# Swapping side chains on a minibinder against a DUF2071 protein

The starting design is a 92-residue helical minibinder that lays its second and third helices against a DUF2071 domain-containing protein from Candidatus Poseidoniales.

Target sequence: MSRFKIEQWSEICPFFISFFSTIKGEVVQDENQISFSSHPDSVDTSIQLFRDGTFGATMPLHGIESKVAEVHFQTELHCITFTGEKIQYTYRIPPQLIPHGGI

Starting binder: SSLEEEVEEVFEENAENFVEKKYSDFSEEEREEVVELLRFEFETIASNMEGKEHQLALILMFKKLLAVADSKGKESLEKILKKLEDYYKRNQ

The target's loop residue L61 sits among binder F11, F18, L38, M61, K64 and L65. Beside it, binder E41 hydrogen-bonds to the backbone of target L61 and H62. Helix 2 also reaches target Y89, P94 and Q96, while helix 3 meets the target's strands at I64, S66 and I87.

All structures and binding effects here are computed rather than measured, and may be mistaken. Each candidate is made from the best design so far, the incumbent, and compared with it. Swaps are always in the binder.

## L38M/F40S

In helix 2, L38 rests against target L61, and F40 grazes target R92. The candidate ranks about level, so the incumbent stays. M38 and S40 keep those same contacts, suggesting that methionine can stand in for leucine and that the ring at 40 contributes little.

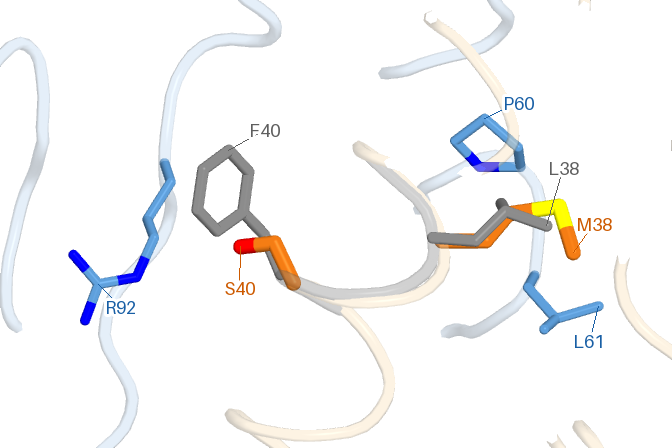
L38M/F40S near target P60, L61 and R92, with old side chains gray, new ones orange and target residues blue. These views use one predicted model apiece and draw its polar contacts as dashes; some don't hold up in repeat predictions, and the text doesn't count them.

## F40R/I45F/L65R

F40 skims target R92, I45 contacts target H62, and L65 in helix 3 meets target L61. Predicted binding is far weaker. R40 brushes target P95, F45 adds target Y89, and R65 stays against L61. A charge beside that leucine is a plausible cost, though the bulkier F45 could also matter.

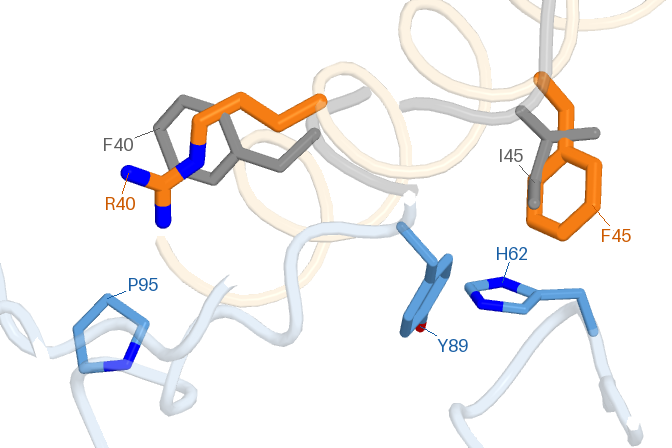
I45F and F40R with target H62, Y89 and P95.

## F18L/M61Q/K64E

F18 in helix 1 and M61 and K64 in helix 3 all surround target L61. By the model, this candidate is much less likely to bind. It has no reliable placement, so I can only infer that a smaller, more polar lining suits the leucine poorly.

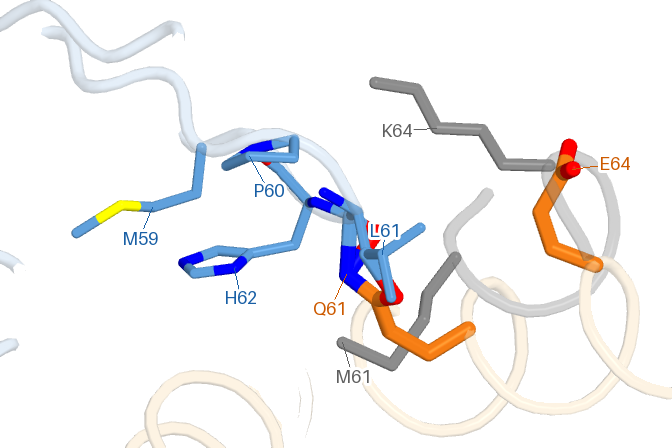
M61Q and K64E with target M59, P60, L61 and H62.

## F18R/I45F

F18 touches target L61, and I45 the neighboring H62. The pair ranks far lower, and the model cannot settle on a bound arrangement. Arginine may be costly in the nonpolar cluster, but neither swap is tested alone.

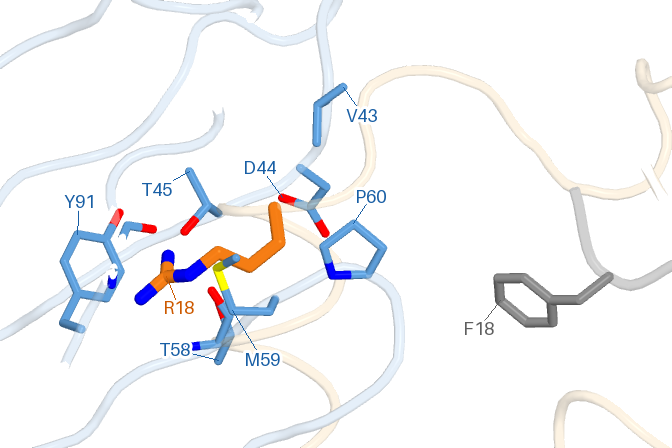
F18R, laid onto the incumbent's pose, near target V43, D44, M59 and P60.

## L37Q/I45T/E53M

L37 covers target M59, P60 and P94, and I45 meets target H62. E53 lies on target I64 and I87 and hydrogen-bonds to S66. A much weaker binder is expected. Q37 retains only P94, T45 has no consistent partner, and M53 loses S66. The swaps seem to give up both nonpolar coverage and a polar anchor.

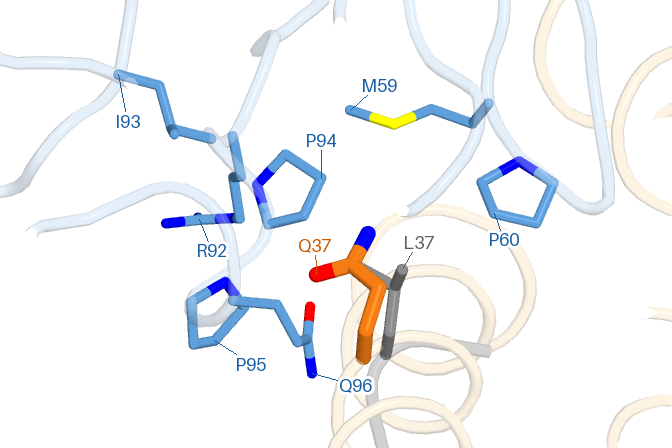
L37Q with target M59, P60 and P94.

## E33D/V34A/A57R

The backbone of E33 hydrogen-bonds to target Q96. V34 just reaches target V43 and Q96, and A57 grazes target G63. This candidate ranks far below the incumbent, with no dependable geometry to inspect. Arginine might crowd the strand that alanine faced, but that is conjecture.

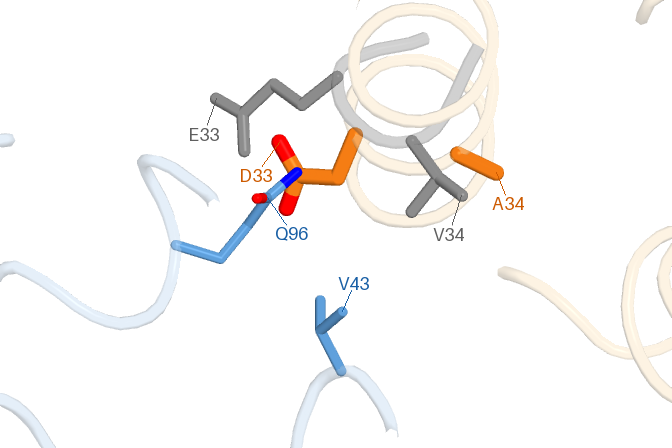
E33D and V34A with target V43 and Q96.

## F11L/E41D/T44S

F11 contacts target L61, E41 bonds to the target backbone at L61 and H62, and T44 leans on target Y89. The candidate is predicted to bind much more weakly. D41 touches target M59 and H62 without hydrogen bonds, while L11 and S44 hardly reach the target. All three side chains are smaller, and lost reach probably explains the drop.

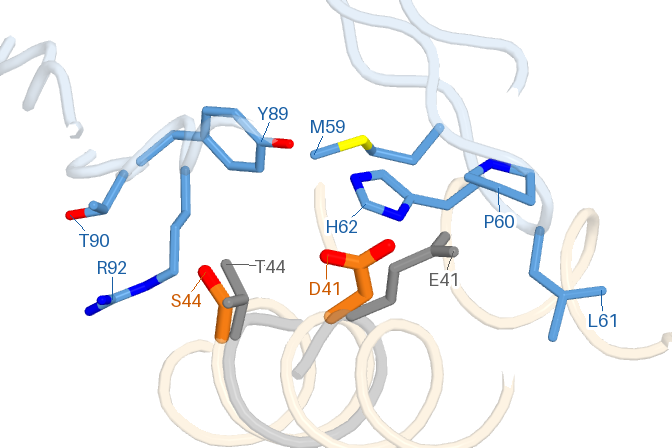
E41D and T44S with target M59, L61, H62, Y89 and T90.

## E53F/K64M

In helix 3, E53 hydrogen-bonds to target S66 and K64 flanks target L61. The model finds binding far less likely and offers no trustworthy complex. Phenylalanine cannot make glutamate's bond to the serine, which may matter, though K64M could share the blame.

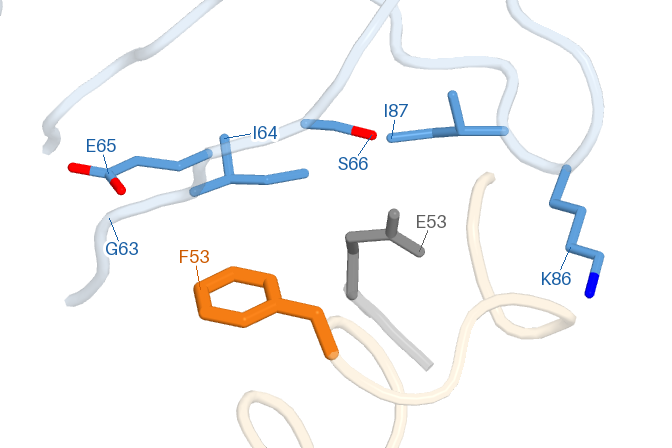
E53F with target I64, S66 and I87.

## E41Q/I45L/H54Y

E41 bonds to target L61 and H62, I45 touches that same histidine, and H54 rests on target I64 and I87. The result ranks much lower. L45 keeps H62 and Y54 gains a bond to the backbone of target Q88, but Q41 loses the hydrogen bonds. Taken with E41D, this suggests that position 41 needs both glutamate's length and its charge.

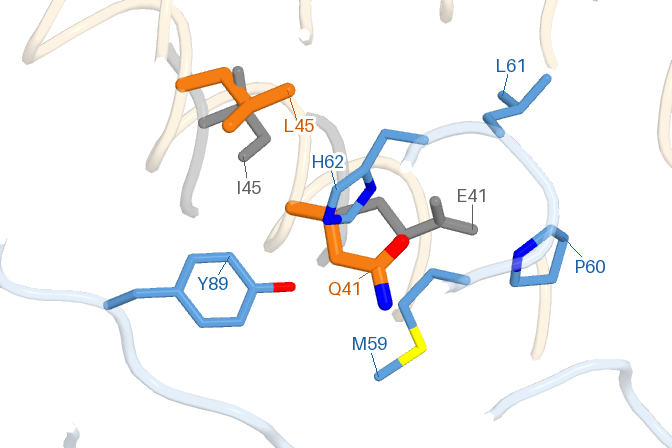
E41Q and I45L with target M59, P60, L61 and H62.

## F40L/T44Q

F40 lies at the fringe near target R92, and T44, a turn along helix 2, contacts target Y89. This candidate is predicted to bind more tightly and becomes the incumbent. Q44 keeps Y89, adds target T90 and hydrogen-bonds to its backbone, while L40 still only skims R92. The longer amide reaching the strand is the likelier cause, although the swaps come together.

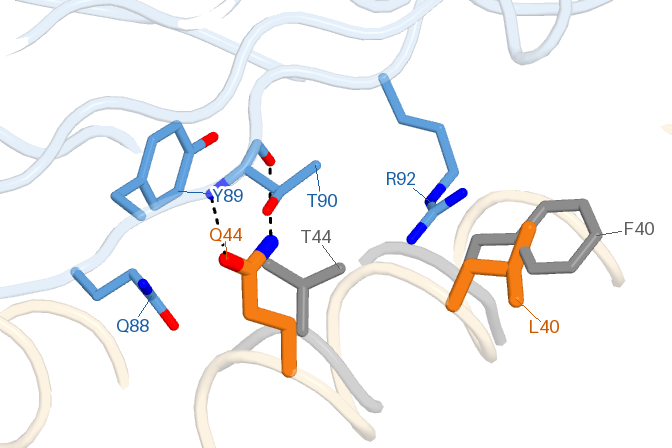
F40L/T44Q with target Y89, T90 and R92.

## L37F/I45L/L60Q

L37 sits on target M59, P60 and P94, I45 meets target H62, and binder L60 has no lasting target contact. A stronger binder is expected, so these swaps are carried forward with F40L/T44Q.

F37 spreads across target M59 and R92 through P95, and L45 keeps H62. Q60 also meets H62 and bonds to the backbone of target G63. Broader packing and the new bond plausibly outweigh the losses, which include binder E41's bond to the backbone of target L61, but no swap can take sole credit.

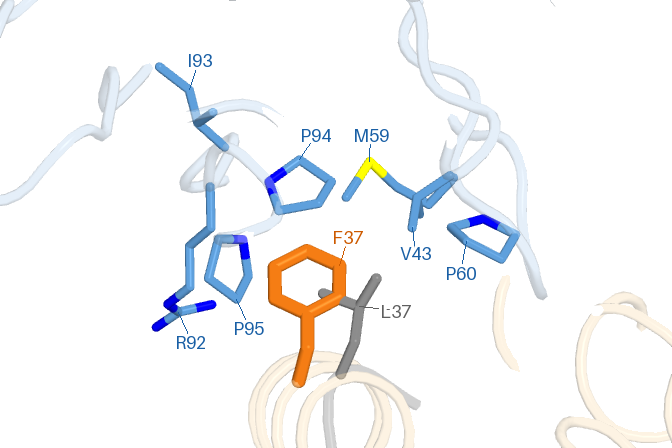
L37F with target M59, R92, I93, P94 and P95.

## E30N/Q44E/A57Q

E30 brushes target Q96, Q44 bonds to the backbone of target T90, and A57 now lies against target H62. Modelled binding is far weaker, and the placement is uncertain. Glutamate lacks glutamine's hydrogen-bond donor, and position 57 may have little room; either could contribute.

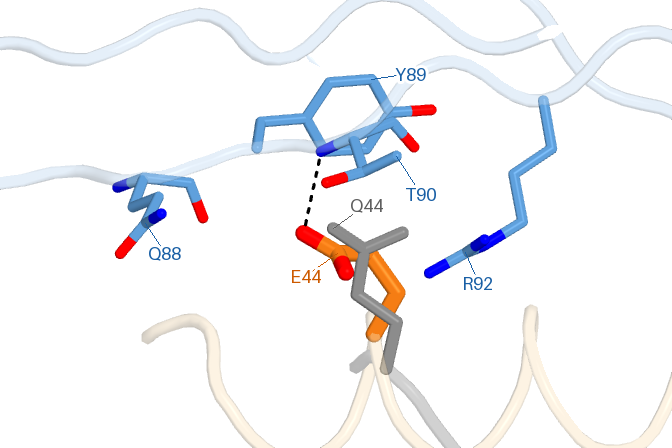
Q44E with target Q88, Y89, T90 and R92.

## A57E/Q60M/L65E

Along helix 3, A57 and Q60 contact target H62, Q60 bonds to target G63, and L65 touches target L61. The candidate ranks far lower. E57 takes over the G63 bond, M60 only grazes L61, and binder E53 loses target I64 and S66. Binder E65 remains beside L61, where a charge is probably unwelcome, as with L65R.

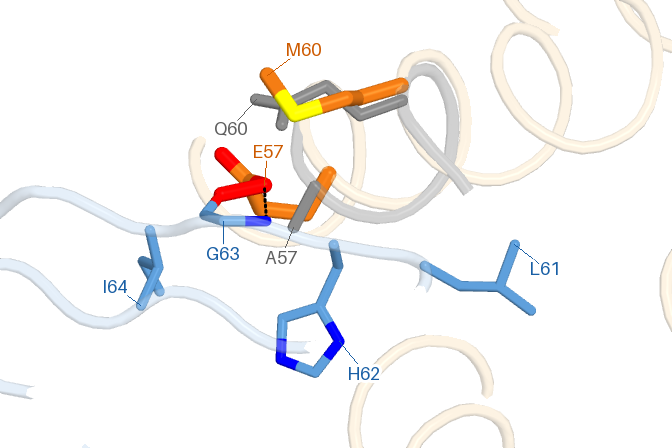
A57E and Q60M with target L61, H62, G63 and I64.

## F26Q/F37H/A57T

Loop residue F26 rests on target V43, F37 covers the patch around target P94, and A57 meets target H62. Binding is much less likely, by the model. Q26 leaves V43, and T57 keeps H62. H37 loses target I93 but bonds to the backbone of R92, while the incumbent's salt bridge from E41 to target R92 disappears. The new bond apparently cannot repay these losses.

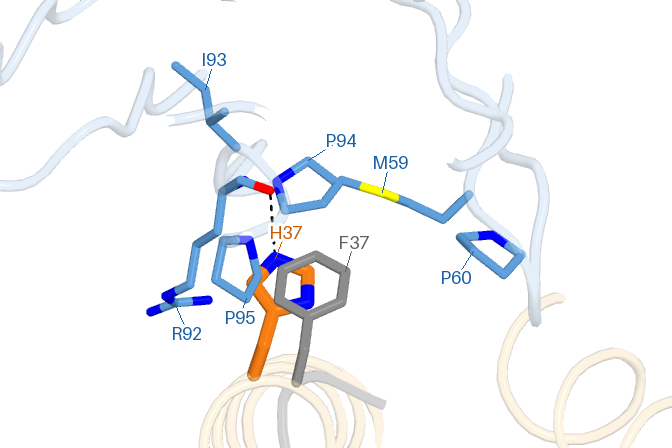
F37H with target M59, R92, I93, P94 and P95.

## F26L/Q44M/L45A

F26 contacts target V43, Q44 holds target Y89 and T90, and L45 lies on target H62. This is expected to be a much weaker binder, and no convincing complex emerges. Methionine cannot replace the amide's hydrogen bond, and alanine would likely leave a gap by the histidine.

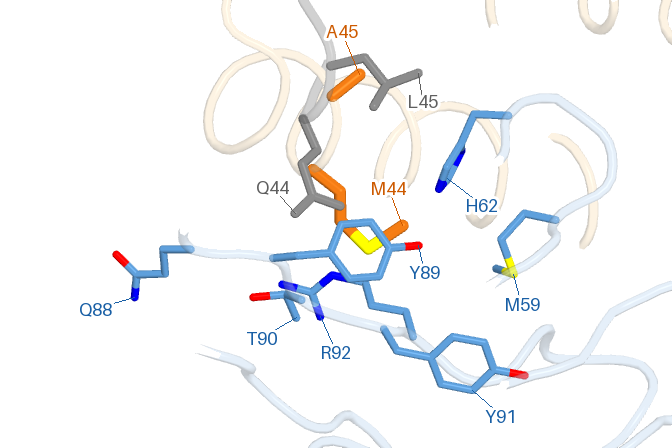
Q44M and L45A with target H62, Y89 and T90.

## E53L/L65Y

E53 bonds to target S66 while touching I64 and I87, and L65 borders target L61. The candidate ranks lower. L53 keeps both isoleucines but loses the serine, and Y65 still meets L61. Binder H54 also loses its bond to the backbone of target Q88. The missing hydrogen bonds are a reasonable explanation.

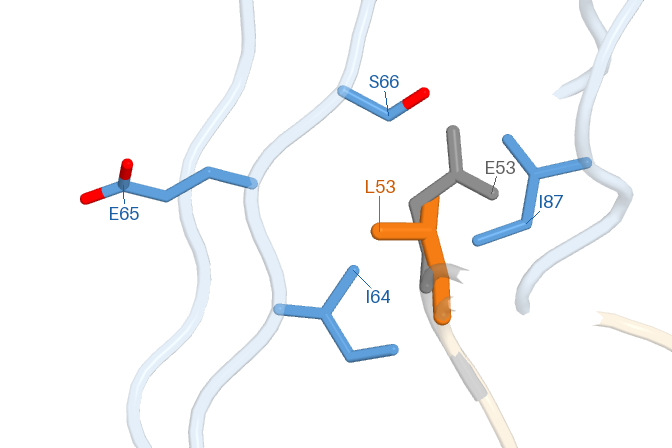
E53L with target I64, S66 and I87.

## The design with L37F/F40L/T44Q/I45L/L60Q

The best design overall carries these five swaps. It ranks higher than the start, and its interface is predicted with confidence.

Final binder: SSLEEEVEEVFEENAENFVEKKYSDFSEEEREEVVEFLRLEFEQLASNMEGKEHQLALIQMFKKLLAVADSKGKESLEKILKKLEDYYKRNQ

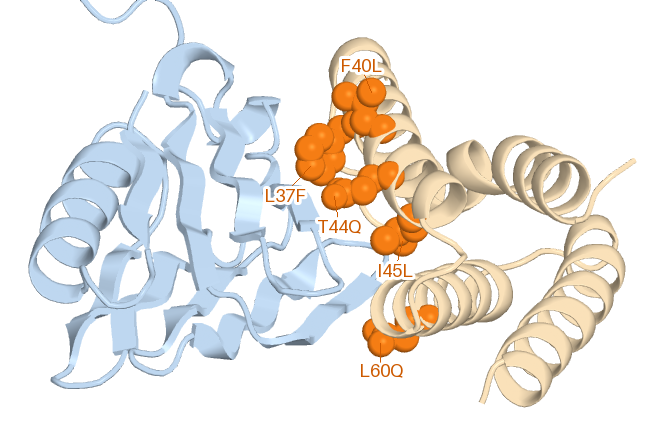
The whole final complex, target pale blue and binder pale orange, with L37F/F40L/T44Q/I45L/L60Q as orange spheres.

## What this target wants

Every candidate combines swaps, so preferences at single positions are inferences. The predictions favor a largely nonpolar socket for target L61, built from binder F18, L38, M61, K64 and L65. They also favor phenylalanine at binder position 37, over target M59 and R92 through P95, and leucine or isoleucine at 45 with a small alanine at 57 against target H62.

Around that packing, they favor long polar side chains: binder E41 pairing with target R92, E53 bonding to target S66, and Q44 and Q60 reaching the target backbone at T90 and G63. Binder position 40 appears to contribute little. The predictions argue against new charges in the socket, smaller or more polar replacements for the packing residues, larger side chains at 57, and giving up either glutamate.